Researcher: The surface this nanobody covers is mostly loops, rich in nonpolar side chains. The target is a Uma2 family endonuclease from Accumulibacter sp.

Target sequence: MPRDGRGDDFVDRFAECLGSGPSASYMVRVQNPIVLDERSEPQPDIALVKRANYADRHPTPADVLLIVEVSDTTLDYDRDVKFALYARHGIPEVWLCDVKAGELAVFREPIEGQYRLMHKPTTSETVAPLWVPVVRVAVADVLA

Starting nanobody: EVQLVESGGGLVQAGGSLRLSCVASGITISNKYLAWYRQPPGNERDWVATIRRDFALYADSVKGRFTVSRDNAKNTLYLQMNSLEPEDTATYYCWDIRSNIWGQGTLVTVSS

How does it sit, numbering sequentially along each chain rather than by an antibody scheme?

Modeller: The structures and binding effects here are all computed, with nothing measured. The binder's CDR1 and CDR2 gather around target W131, its W47 and W95 lie against target P133, and its Y58, D60 and K63 hydrogen-bond along target S23 to S25. Each round is compared with the template, the best design so far.

Researcher: Round one is I51->A, in CDR2. The isoleucine only grazes target W131.

Modeller: Predicted affinity falls sharply, and no reliable pose emerges. So light a contact hardly explains that. This position usually points into the nanobody's core, so alanine may leave CDR2 poorly supported.

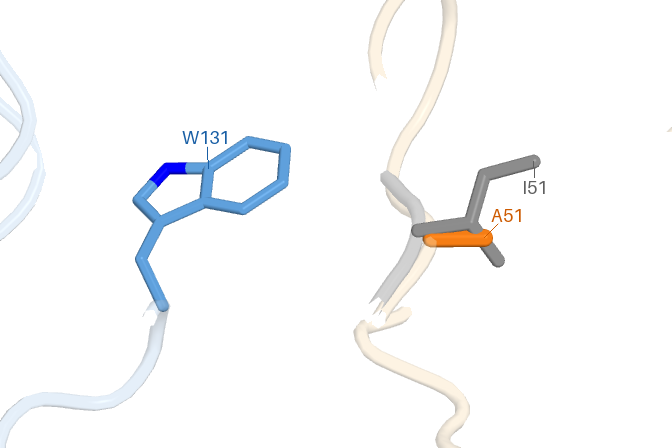
I51->A overlaid on the template's pose near target W131, with the old side chain gray, the new one orange and target residues blue. These views use one predicted model apiece and draw its polar contacts as dashes; the text goes by what most predictions agree on, which may be fewer bonds.

Researcher: What about Y33->F, in CDR1? The tyrosine rests against target L130 and W131.

Modeller: It is predicted to be strongly deleterious. The binder has no dependable placement, and the contacts don't show why removing a hydroxyl costs so much here.

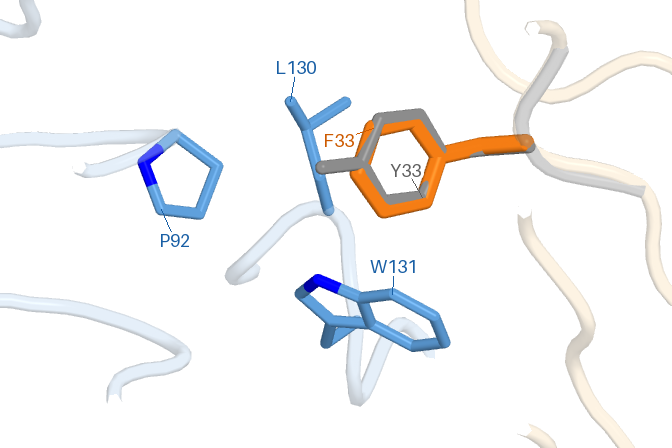
Y33->F with target P92, L130 and W131.

Researcher: In CDR2, F55 lies against target K50 and W131. How does F55->N fare?

Modeller: It comes out far behind in the prediction, with an uncertain pose. A small amide may not replace the ring's packing in this template.

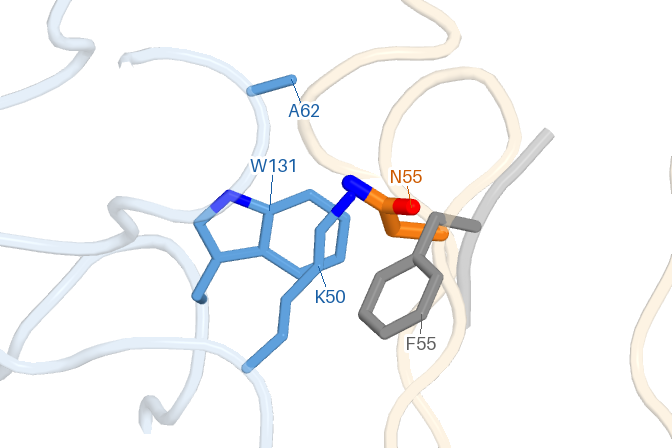
F55->N overlaid on the template's pose, with target K50, A62 and W131.

Researcher: And R52->Y, where the CDR2 arginine leans on target W131?

Modeller: That is predicted to impair binding severely. No convincing complex forms. Perhaps tyrosine's rigid ring fits these surroundings less well than the flexible arginine.

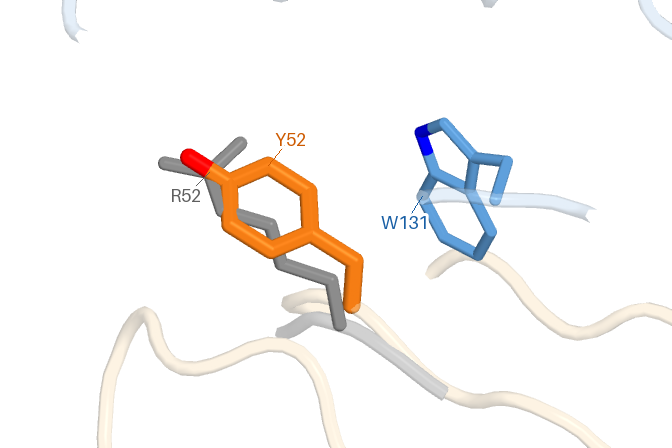
R52->Y overlaid on the template's pose, with target W131.

Researcher: Next is T50->F + L57->K, both in CDR2. Binder T50 packs against target W131 and hydrogen-bonds to its backbone, while L57 touches target S25, L65 and W131.

Modeller: Predicted affinity drops steeply, and the pose is unresolved. Phenylalanine cannot make that hydrogen bond, and lysine brings charge to a largely nonpolar spot. Either could be responsible.

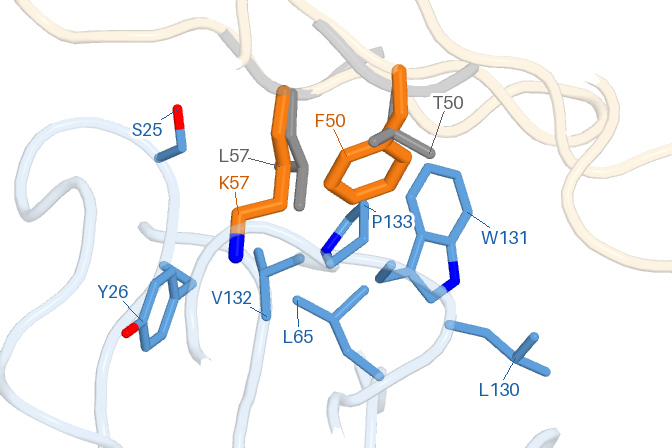
T50->F + L57->K overlaid on the template's pose, with target S25, L65 and W131.

Researcher: In CDR3, R98 contacts target L130 and forms a salt bridge with target E109. What does R98->T do?

Modeller: It is predicted to be beneficial, and joins the template. Threonine just brushes those residues, and the salt bridge is gone. The contacts don't explain the gain, though an exposed salt bridge often repays little of the cost of immobilizing an arginine.

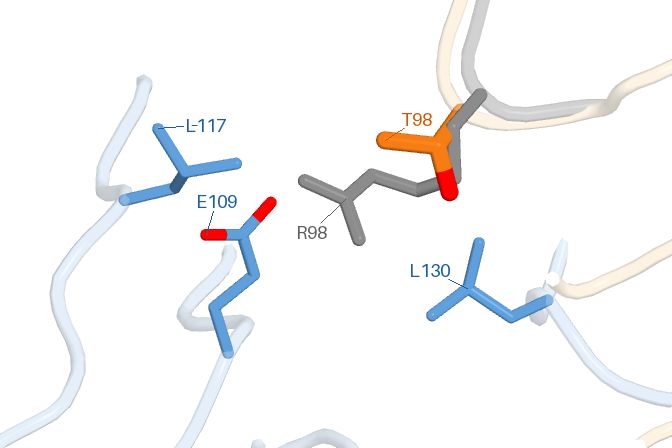
R98->T with target E109, L117 and L130.

Researcher: With T98 in place, what of F55->N, again replacing the ring against target K50 and W131?

Modeller: It is predicted to diminish binding greatly. The pose is again unreliable, so the CDR3 change apparently does nothing to offset losing the ring.

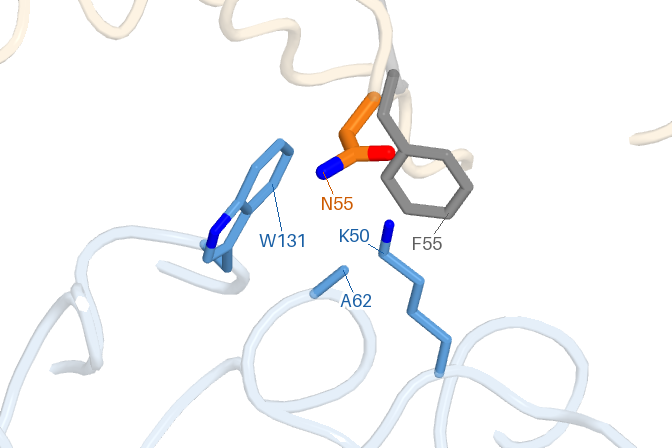
F55->N overlaid on the template's pose, with target K50, A62 and W131.

Researcher: How about T50->S? That threonine both touches target W131 and bonds to its backbone.

Modeller: The variant lands far behind in the prediction, without a trustworthy pose. Serine keeps the hydroxyl, so threonine's methyl probably matters, either for packing or for aiming the hydrogen bond.

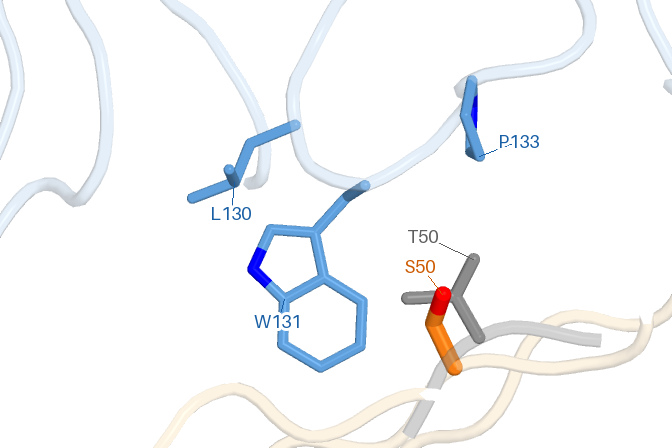
T50->S with target L130, W131 and P133.

Researcher: Now Y33->F + F55->N. The tyrosine meets target L130 and W131, and the phenylalanine meets target K50 and W131.

Modeller: Predicted affinity rises, and both changes enter the template. F33 keeps the old contacts and adds target P92. N55 still touches its predecessor's partners and hydrogen-bonds to target K50, while binder D60 gains packing against target A24. Each change alone is strongly unfavorable in the earlier predictions, although Y33->F is only tested singly before T98 arrives. The credit goes to the combination, which may let the loops settle differently around target W131.

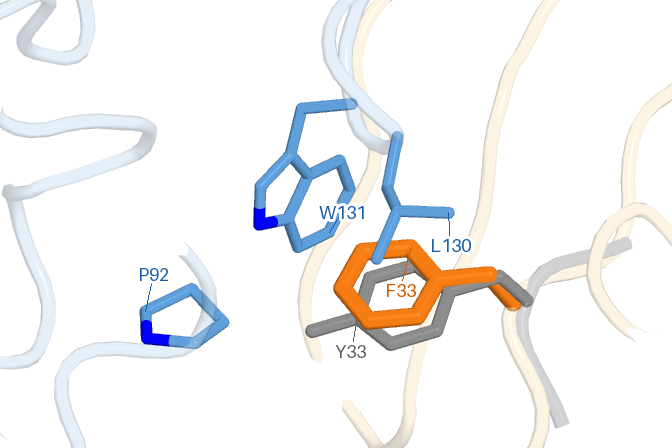
Y33->F with target P92, L130 and W131.

Researcher: What follows from F33->L + T50->S? Binder F33 covers target P92, L130 and W131, and binder T50 holds the W131 backbone.

Modeller: The pair is predicted to be highly deleterious, and no firm pose appears. T50->S alone already has that effect in an earlier template, so this says little about leucine.

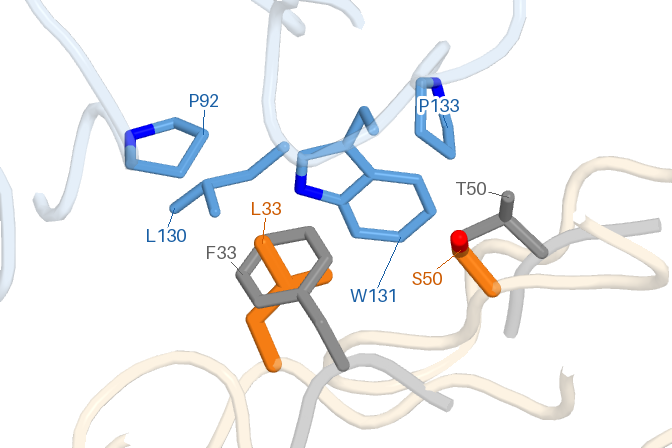
F33->L + T50->S with target P92, L130, W131 and P133.

Researcher: And F33->N alone, at that same contact with target P92, L130 and W131?

Modeller: Predicted affinity falls a long way. The binder finds no clear position, probably because a small polar amide is a poor partner for these nonpolar side chains.

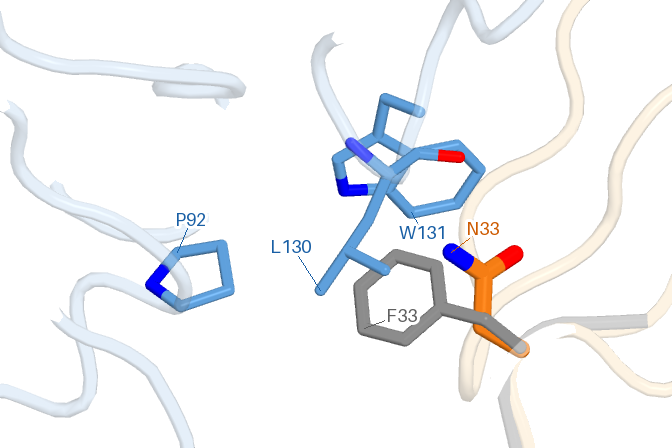
F33->N overlaid on the template's pose, with target P92, L130 and W131.

Researcher: What about I51->V, at the residue that skims target W131?

Modeller: It is predicted to be neutral, so the template keeps I51. Valine touches the target just as lightly. Set beside alanine, this suggests that a branched nonpolar side chain is enough to support the loop.

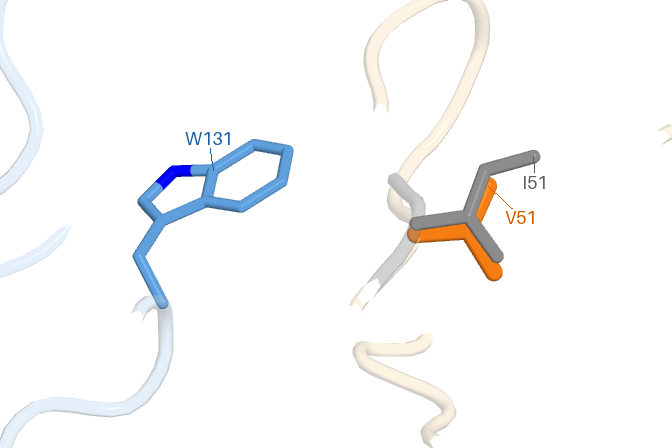
I51->V with target W131.

Researcher: Binder R52 still lies against target W131. How does R52->W do?

Modeller: It is predicted to boost binding and is carried forward. W52 keeps that contact and reaches target P92, while binder L57 loses touch with target L65. The broad indole plausibly covers more nonpolar surface. Aromaticity alone may not be the reason, given the tyrosine result, though that comes from a different template.

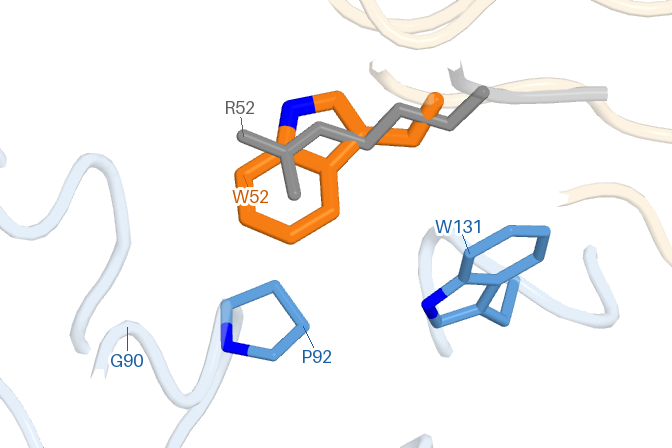
R52->W with target G90, P92 and W131.

Researcher: With W52 present, what does F33->N do? The ring still sits against target P92, L130 and W131.

Modeller: It is again predicted to impair binding heavily, leaving the pose in doubt. The new tryptophan seemingly cannot stand in for the ring at 33.

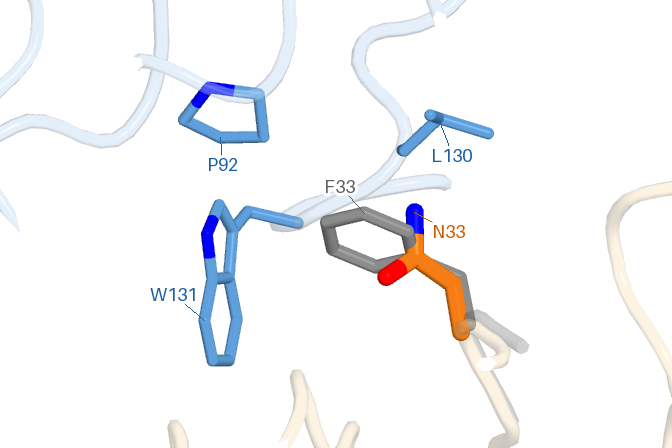
F33->N overlaid on the template's pose, with target P92, L130 and W131.

Researcher: And L57->Y? The leucine now contacts target S25 and W131.

Modeller: That comes out well behind in the prediction. There is no credible pose to inspect, but tyrosine may be too long and rigid for the space.

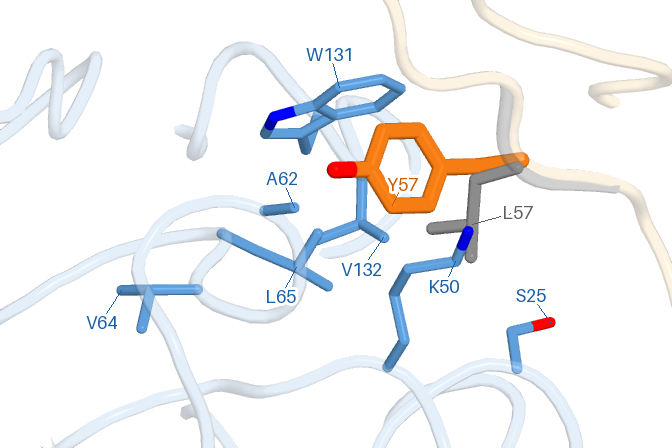
L57->Y overlaid on the template's pose, with target S25, K50, L65 and W131.

Researcher: How does F33->V fare against the phenylalanine's partners, target P92, L130 and W131?

Modeller: It is predicted to diminish binding sharply, with no settled placement. Valine is nonpolar but short, so reach and flat shape probably count as well.

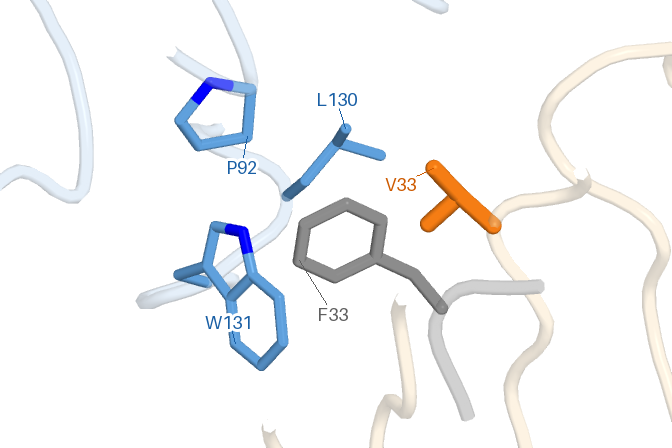
F33->V with target P92, L130 and W131.

Researcher: Then F33->S + L57->M. Binder F33 spans target P92, L130 and W131, and L57 touches target S25 and W131.

Modeller: Predicted affinity plunges, and the pose is indeterminate. Losing the ring could be enough, judging by asparagine and valine, so methionine's own effect is unknown.

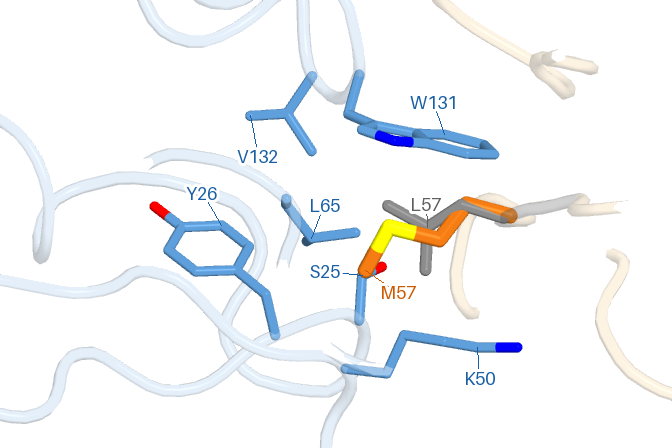
L57->M overlaid on the template's pose, with target S25, K50, L65 and W131.

Researcher: Which design is best overall?

Modeller: The one carrying Y33->F + R52->W + F55->N + R98->T. It comes out far ahead of the start in the prediction, with a confidently modelled interface.

Final nanobody: EVQLVESGGGLVQAGGSLRLSCVASGITISNKFLAWYRQPPGNERDWVATIWRDNALYADSVKGRFTVSRDNAKNTLYLQMNSLEPEDTATYYCWDITSNIWGQGTLVTVSS

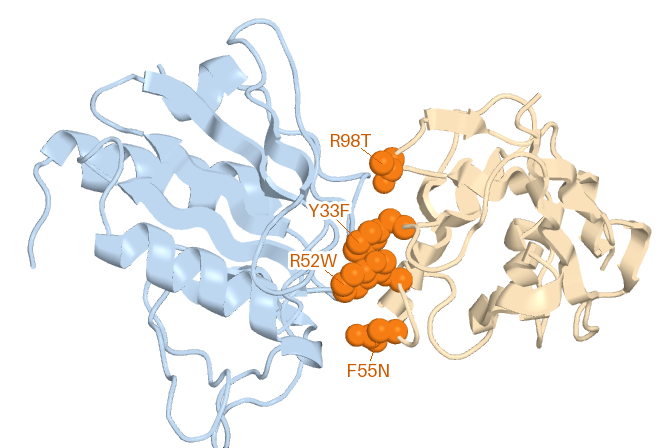
The whole final complex, with the target pale blue, the binder pale orange and the side chains that differ from the start as orange spheres.

Researcher: So what does this target want from a binder?

Modeller: The predictions favor enclosing target W131. On the binder, that means phenylalanine at 33 and tryptophan at 52, both also reaching target P92, threonine at 50 for the backbone hydrogen bond, and leucine at 57. Asparagine at 55 hydrogen-bonds to target K50 and the backbone of target A62, but is favored only alongside F33. Position 51 suits isoleucine or valine, and threonine is preferred to arginine at 98 despite the lost salt bridge.

Around that center, binder Y37, W47 and W95 pack against target P133, I97 meets target L130, and Y58 and D60 hydrogen-bond to target S25, though no round tests those positions. The predictions argue against small side chains at 33, serine at 50, alanine at 51, tyrosine at 57 and, in the starting design at least, tyrosine at 52. They also warn against discarding a change for good, since ones that are unfavorable separately can be favorable together.